User: The target is 10 kDa chaperonin.

Target sequence: MKAVGKFIIVQDDEVVQKNELGLIITQDSDINIRYVIGKVITVGGEVKEVEAGDFVYFDKVAGSNFRFKGKKLKAIREQDVVVTMKDVNTAI

Starting minibinder sequence: SRLRRLLNEIYNALEQIDDPDLDDQKEMVRGIAESFYDLARRVRRAAAQGGDSEELDIIRRQLDFNADWLAEAARRVGVDVDADQLRAAIDN

Folding the sequences together gives this model.
Amino acid sequence: MKAVGKFIIVQDDEVVQKNELGLIITQDSDINIRYVIGKVITVGGEVKEVEAGDFVYFDKVAGSNFRFKGKKLKAIREQDVVVTMKDVNTAI
Amino acid sequence: SRLRRLLNEIYNALEQIDDPDLDDQKEMVRGIAESFYDLARRVRRAAAQGGDSEELDIIRRQLDFNADWLAEAARRVGVDVDADQLRAAIDN
Repeated sequence: MKAVGKFIIVQDDEVVQKNELGLIITQDSDINIRYVIGKVITVGGEVKEVEAGDFVYFDKVAGSNFRFKGKKLKAIREQDVVVTMKDVNTAI
Repeated sequence: SRLRRLLNEIYNALEQIDDPDLDDQKEMVRGIAESFYDLARRVRRAAAQGGDSEELDIIRRQLDFNADWLAEAARRVGVDVDADQLRAAIDN
């Protein structure tokens, strides 16, 4: 599977968000509601700042969900990403 | 409805492409189109009930994203889709 153009495919429903939430439970609840961690599955050819395999903080109301081969995935744009990291364990 | 006719045209165009190397991309285009249809149905039902809520505004933003995404993904497999026609068909 390959994303197109400026679009990024992420999987956010199986990422270890509990580890992120457990480490930042004392943080602002608006962050926990609006911004979520997702694992980047693939990036379009116009994407410059994000690579497949990265973890990203992004606006969960941005983009659109879709199904592909029985999996629920989400598409966002590079502009919807606020932070990138190579490993959620390292960044947390 | 106008939306159903537009989406059926996309599905029919995808069926005419007989290139196994494009099968995953065609499946992605179908998945995006299904997401667009589901979101559009939700908006139409809410509008028929006279609702205009913050949640509806979020879904309309997702439809706008999805129209651009569908058009770009379809173009990559050789199917010409007009994102503005998709947007116009939501309220038909």

Expert: All structures and outcomes here are computed by a structural model, so they are plausible but unverified by measurement.

User: Is Q62W+R76S a gain-of-affinity variant of the binder?

Expert: No, it reduces predicted affinity. In the starting design, Q62 grazes target V61, G63 and S64, while R76 lies against target V4 and forms a salt bridge with E46. The variant has no reliable pose. Tryptophan may be too bulky, and serine cannot keep the salt bridge, but the two effects are inseparable.

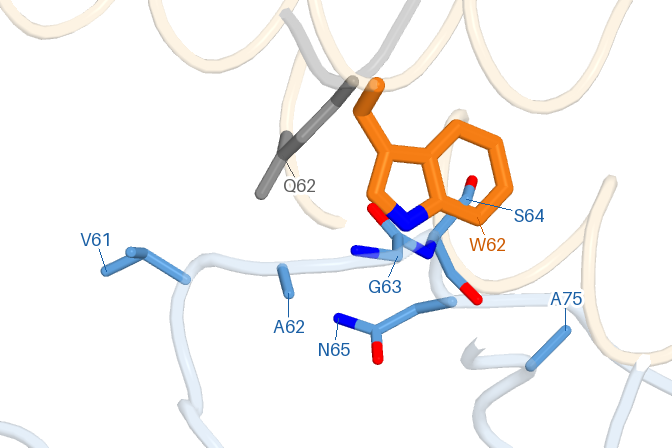
Q62W overlaid on the earlier pose near target V61, G63 and S64, with the old side chain gray, the new one orange and target residues blue. Here and below, any dashes link polar atoms that lie close in one sampled model; the text goes by what most predictions agree on, which may be fewer bonds.

User: Does D24L+F65I leave affinity intact?

Expert: No, predicted affinity drops, and the binder's placement becomes uncertain. D24 pairs with target K69, and F65 nestles among target F7, G63, S64, A75, I76 and R77. Leucine removes the charge, and isoleucine probably fills that site less well than a flat ring.

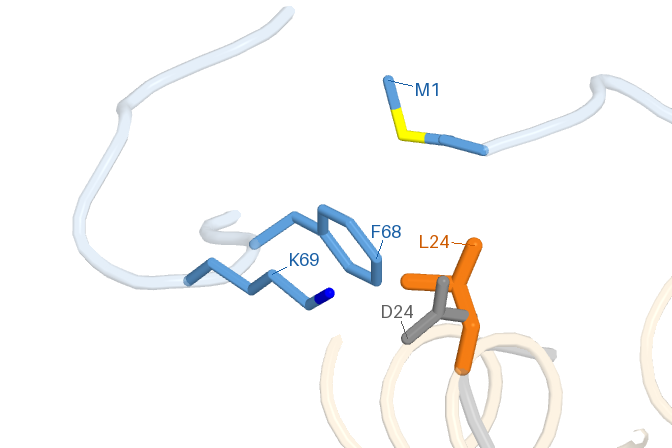
D24L overlaid on the earlier pose, with target M1, F68 and K69.

User: Does binding survive G31M+R76N?

Expert: Yes, and it is predicted to improve, making this the running best. M31 rests on target F66, which glycine only brushed. N76 keeps the contact with target V4 but gives up the salt bridge to E46. Binder E72 gains target G5, while E27 and S35 lose hydrogen bonds to the target backbone. Added nonpolar contact may outweigh these losses, though neither substitution is tested alone.

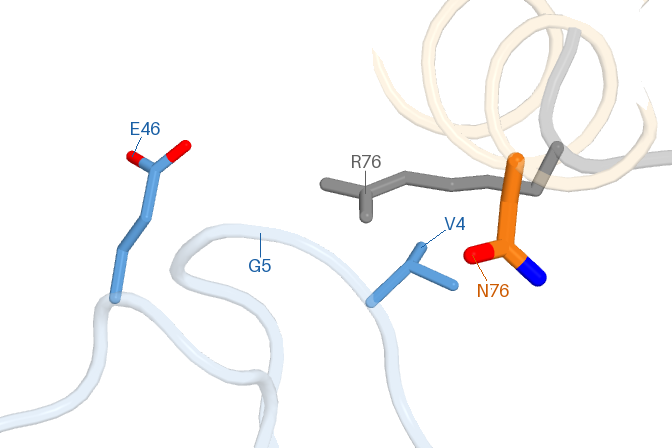
R76N beside target V4, G5 and E46.

User: Does Q62K+W69F give the target a stronger partner than the running best?

Expert: No, a far weaker one in the prediction. Q62 only skims target G63, whereas W69 covers target F7, S64, F66 and A75. The variant adds a positive charge and shrinks a ring, but without a trustworthy pose, neither can be blamed.

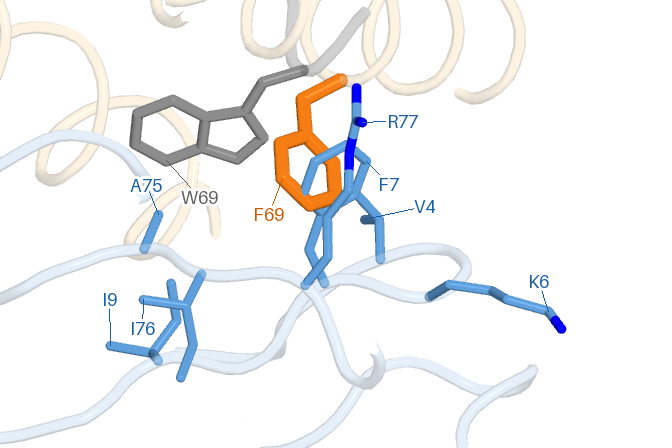
W69F overlaid on the earlier pose near target F7, I9 and A75.

User: Is binding preserved in N66G+D68E?

Expert: No, predicted binding is sharply reduced, with no settled pose. Binder N66 hydrogen-bonds to target S64, and D68 forms a salt bridge with target R77. Glycine removes the hydrogen-bonding side chain and may loosen the helix, while glutamate keeps the charge but changes its reach.

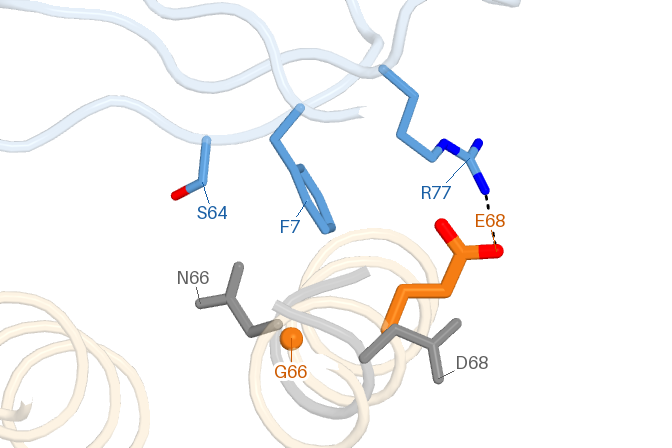
N66G+D68E with target F7, S64 and R77.

User: What does E27W+E72D do to binding?

Expert: Decline, and a steep one by prediction. E27 leans on target F68, and E72 on target V4, G5 and F7. The new contacts are unresolved, but tryptophan could crowd the first site and the shorter aspartate could fall short of the second.

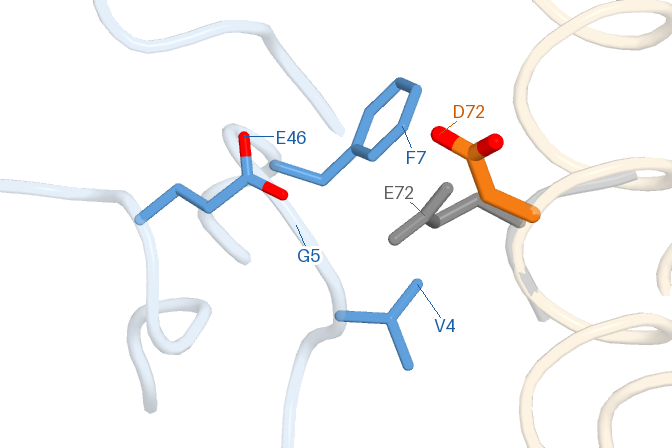
E72D near target V4, G5, F7 and E46.

User: Does M28R+Q62E+F65Y gain affinity?

Expert: No, computed affinity falls heavily, and no dependable pose emerges. M28 sits against target F66 and F68, an aromatic surface that probably suits methionine better than charged arginine. Tyrosine adds a hydroxyl that may not fit the site around binder F65, and Q62E adds a charge near target G63.

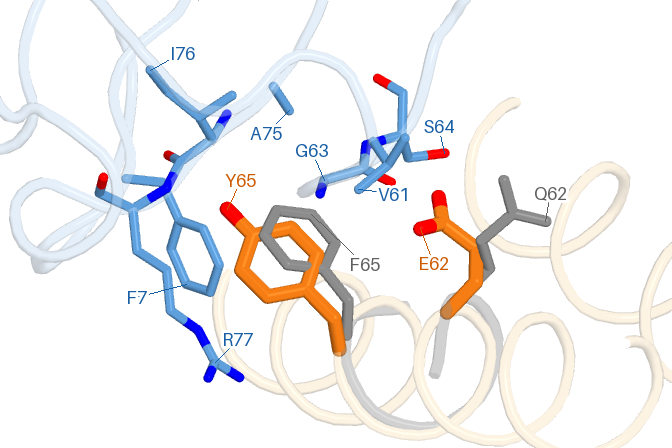
F65Y and Q62E overlaid on the earlier pose near target F7, G63, A75 and R77.

User: Is affinity left intact by F65A+D68S?

Expert: No, it is expected to drop greatly. Binder F65 and D68 both engage target R77, one through its ring and one through its charge. Removing both plausibly explains why the model cannot place the binder.

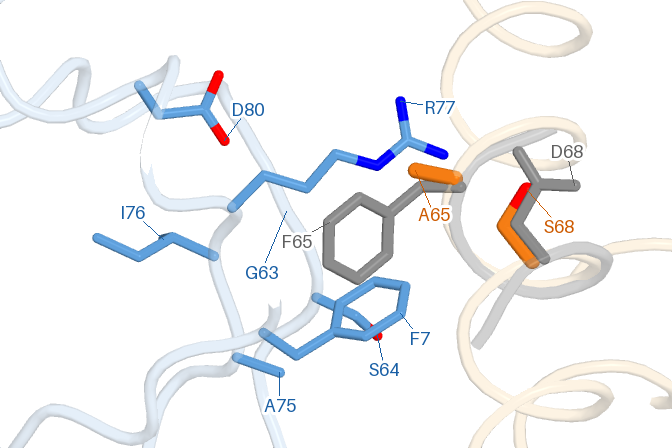
F65A+D68S overlaid on the earlier pose near target F7, A75 and R77.

User: Does binding survive M31Y+F65W+E72D?

Expert: No, modelled binding weakens severely, and the pose is uncertain. Larger rings replace M31, next to target F66, and binder F65, next to target F7 and A75, while E72 is shortened again. Crowding is possible, but no single cause stands out.

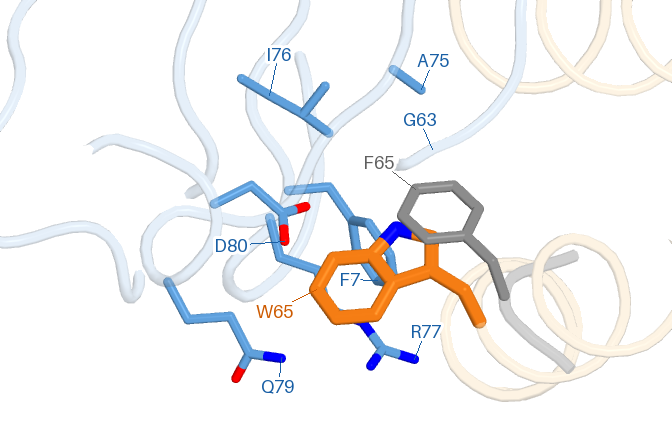
F65W overlaid on the earlier pose near target F7, A75, I76 and R77.

User: Would F65A+E72K make a stronger partner than the running best?

Expert: No, a much weaker predicted partner, with no clear pose. Binder E72 lies near target E46, so lysine might relieve repulsion between like charges. Any such benefit is hidden, perhaps because alanine vacates the site beside target F7 that F65 fills.

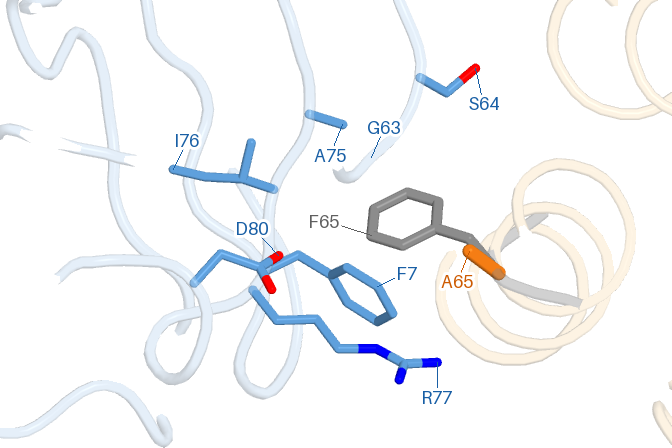
F65A overlaid on the earlier pose near target F7, S64 and A75.

User: Is binding to the target preserved with F65I+A73L?

Expert: No, it is predicted to be greatly reduced, and the new contacts cannot be read. Binder A73 only brushes target V4, and leucine may lack room there. F65I also appears in a second losing variant, suggesting that being hydrophobic is not enough at position 65.

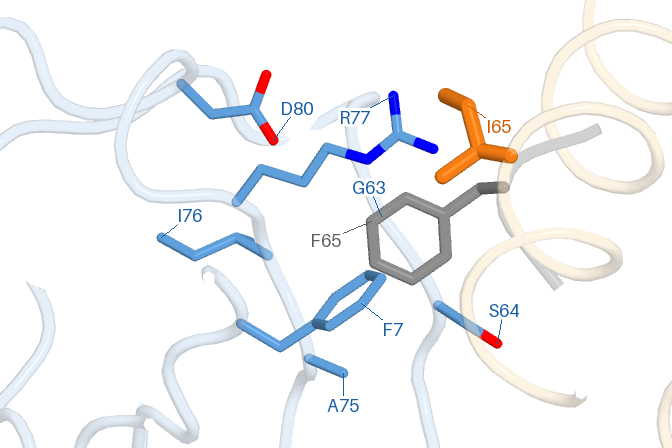
F65I overlaid on the earlier pose near target F7, A75 and I76.

User: Give a verdict on the binding consequence of Q62R+F65M.

Expert: Decline, computed to be large. Arginine puts a long, charged side chain near target G63, and flexible methionine replaces the rigid ring beside target F7. Losing the ring fits the earlier pattern, although no firm pose confirms that explanation.

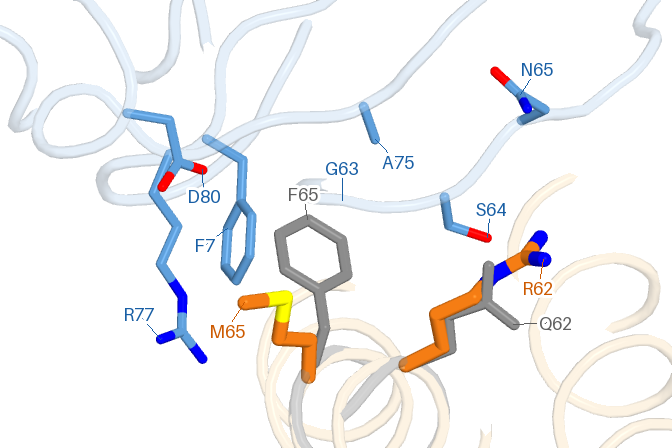
F65M and Q62R overlaid on the earlier pose near target F7, G63 and S64.

User: Is D24G+R61N+D64Y a gain in affinity?

Expert: No, predicted affinity is far lower, and the pose is unreliable. Of these binder residues, only D24 has a steady target contact, its salt bridge with K69. Losing it is the most direct explanation, though glycine or the other substitutions could also disturb the helices.

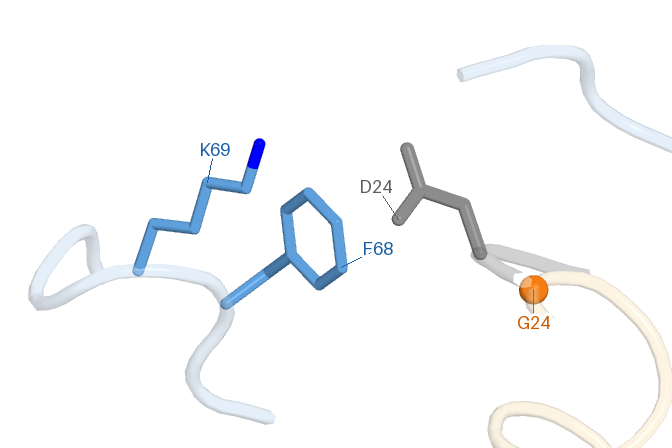
D24G beside target F68 and K69.

User: Does Q25N+W69F leave affinity intact?

Expert: Predicted affinity actually increases, and greatly, so this becomes the running best. Binder Q25 had no steady contact, but N25 hydrogen-bonds to the backbone of target K2. Binder F69 keeps target F7, F66 and A75 and trades S64 for the more hydrophobic I9. Binder D24 now touches target M1 and bonds to its backbone, while M31 shifts from target F66 to R67.

Since W69F fared badly alongside Q62K, securing the target's N-terminus may be what matters, though Q25N is not tested alone.

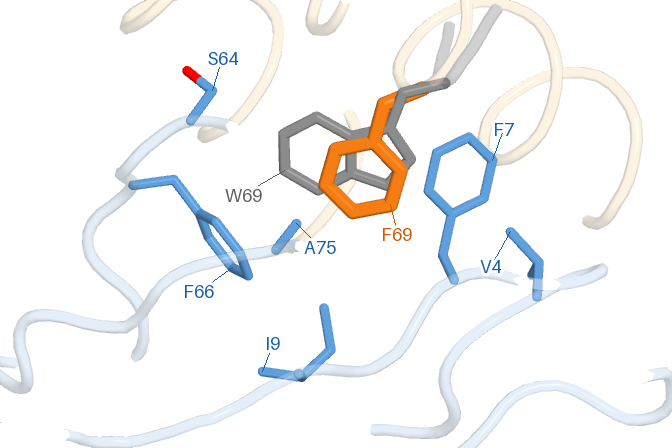
W69F among target F7, I9, F66 and A75.

User: Does binding survive R42E+A73N intact?

Expert: No, it weakens drastically in the model, leaving no credible pose. Binder R42 has no steady target contact and A73 merely skims target V4, so contacts explain little. Asparagine favors helices less than alanine, and the charge reversal might also unsettle the fold.

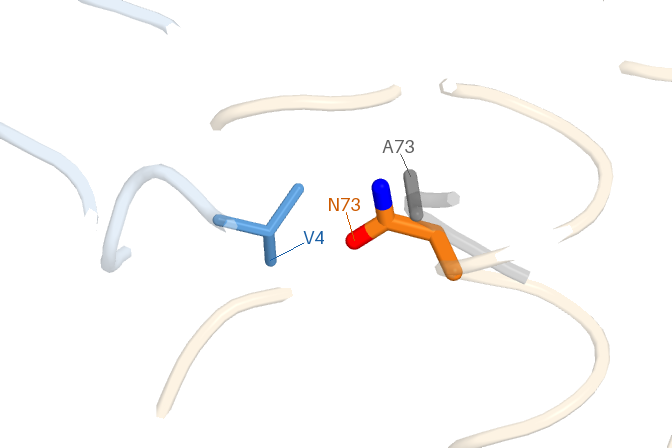
A73N overlaid on the earlier pose beside target V4.

User: Does the target get a stronger partner from I58L+N92S?

Expert: No, a roughly equivalent one by prediction. Neither binder position makes steady target contact before or after, and both substitutions are mild. The running best stays as it is.

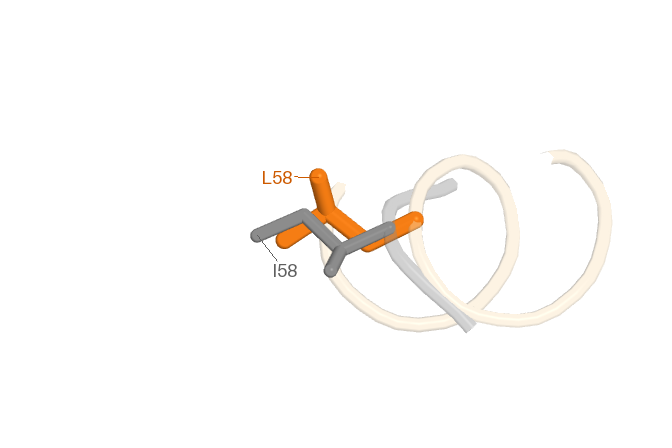
I58L, with no target residue close enough to be drawn.

User: Is binding preserved in the S35E+F65Y variant?

Expert: No, modelled binding is much reduced, and the placement is doubtful. Binder S35 hydrogen-bonds to the backbone of target N65 in the running best, a role the longer, charged glutamate probably cannot fill. Tyrosine again replaces binder F65, so either change could be responsible.

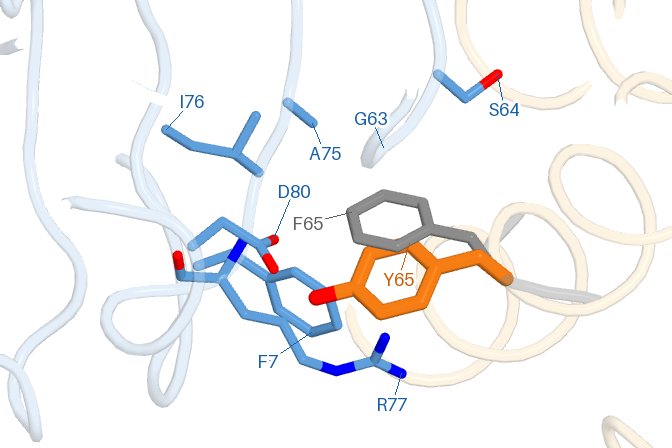
F65Y overlaid on the earlier pose near target F7, G63 and R77.

User: How does A73N+N76S affect binding?

Expert: Decline, predicted to be severe, with no stable placement. Both binder positions face target V4, A73 lightly and N76 more closely. A73N is common to two heavy losses, which makes it the likelier cause without proving it.

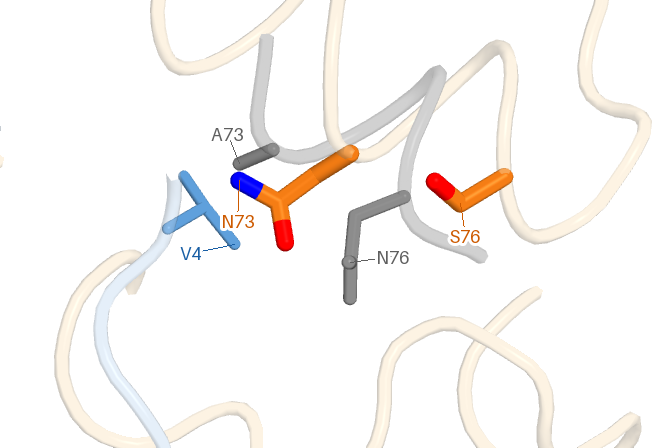
A73N+N76S overlaid on the earlier pose beside target V4.

User: Is M31G+Q62K+N76S a gain-of-affinity variant?

Expert: Yes, predicted affinity improves, and it becomes the running best. Where Q62 only grazed the target, K62 hydrogen-bonds to the backbone of target V61 and G63, despite the like charge of target K74 nearby. G31 gives up close contact with target R67, and S76 only brushes V4, but binder I32 and S35 now lie against target F66.

Lysine's reach and a closer fit of the helix may both help. Q62K and serine at 76 each appeared in losing variants, so their effects seem to depend on the surrounding sequence.

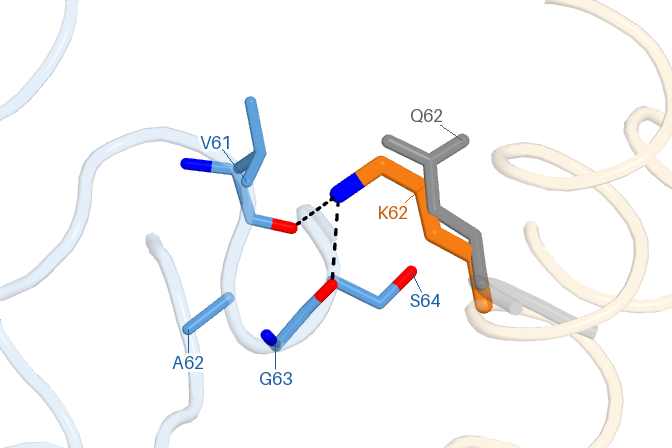
Q62K beside target V61, A62, G63 and S64.

User: Which design is best overall, and what does this target want from a binder?

Expert: The best carries Q25N+Q62K+W69F+R76S relative to the start, with position 31 back to glycine. It has a confidently modelled interface and is predicted to bind far better than the starting design.

Final sequence: SRLRRLLNEIYNALEQIDDPDLDDNKEMVRGIAESFYDLARRVRRAAAQGGDSEELDIIRRKLDFNADFLAEAARSVGVDVDADQLRAAIDN

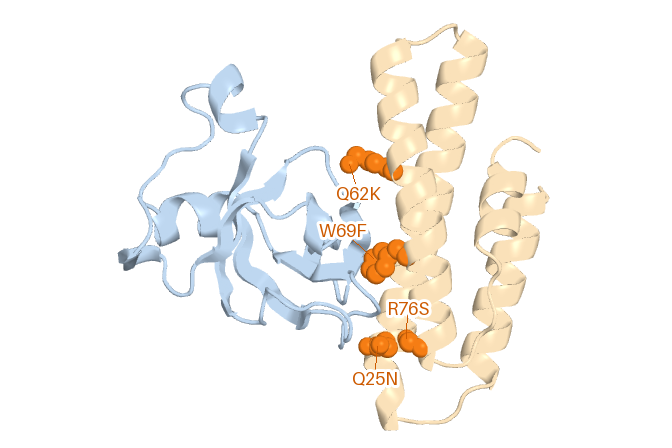
The final complex, with the target pale blue, the binder pale orange and side chains that differ from the start as orange spheres.

The predictions favor two helices covering the target's exposed hydrophobic strands. On the binder's third helix, they favor phenylalanine at 65 and 69, against target F7 and A75, with the long side chain of E72 over target V4 and F7. On the second helix, nonpolar M28 and I32 cover target F66, and E27 lies against target F68.

Around this core, they favor well-placed polar groups. Binder D24 and D68 pair with target K69 and R77, and N66 bonds to target S64. Binder D24, N25, S35 and K62 form hydrogen bonds to the target backbone. Positions 31 and 76 can be small, and the salt bridge to target E46 appears dispensable.

They disfavor replacing binder F65, whether with a smaller, aliphatic or larger aromatic residue, as well as removing the charge at 24, shortening E72 or enlarging A73. Each of these was tried only alongside other substitutions, so the warning is strongest for F65, where the predicted losses recur most often.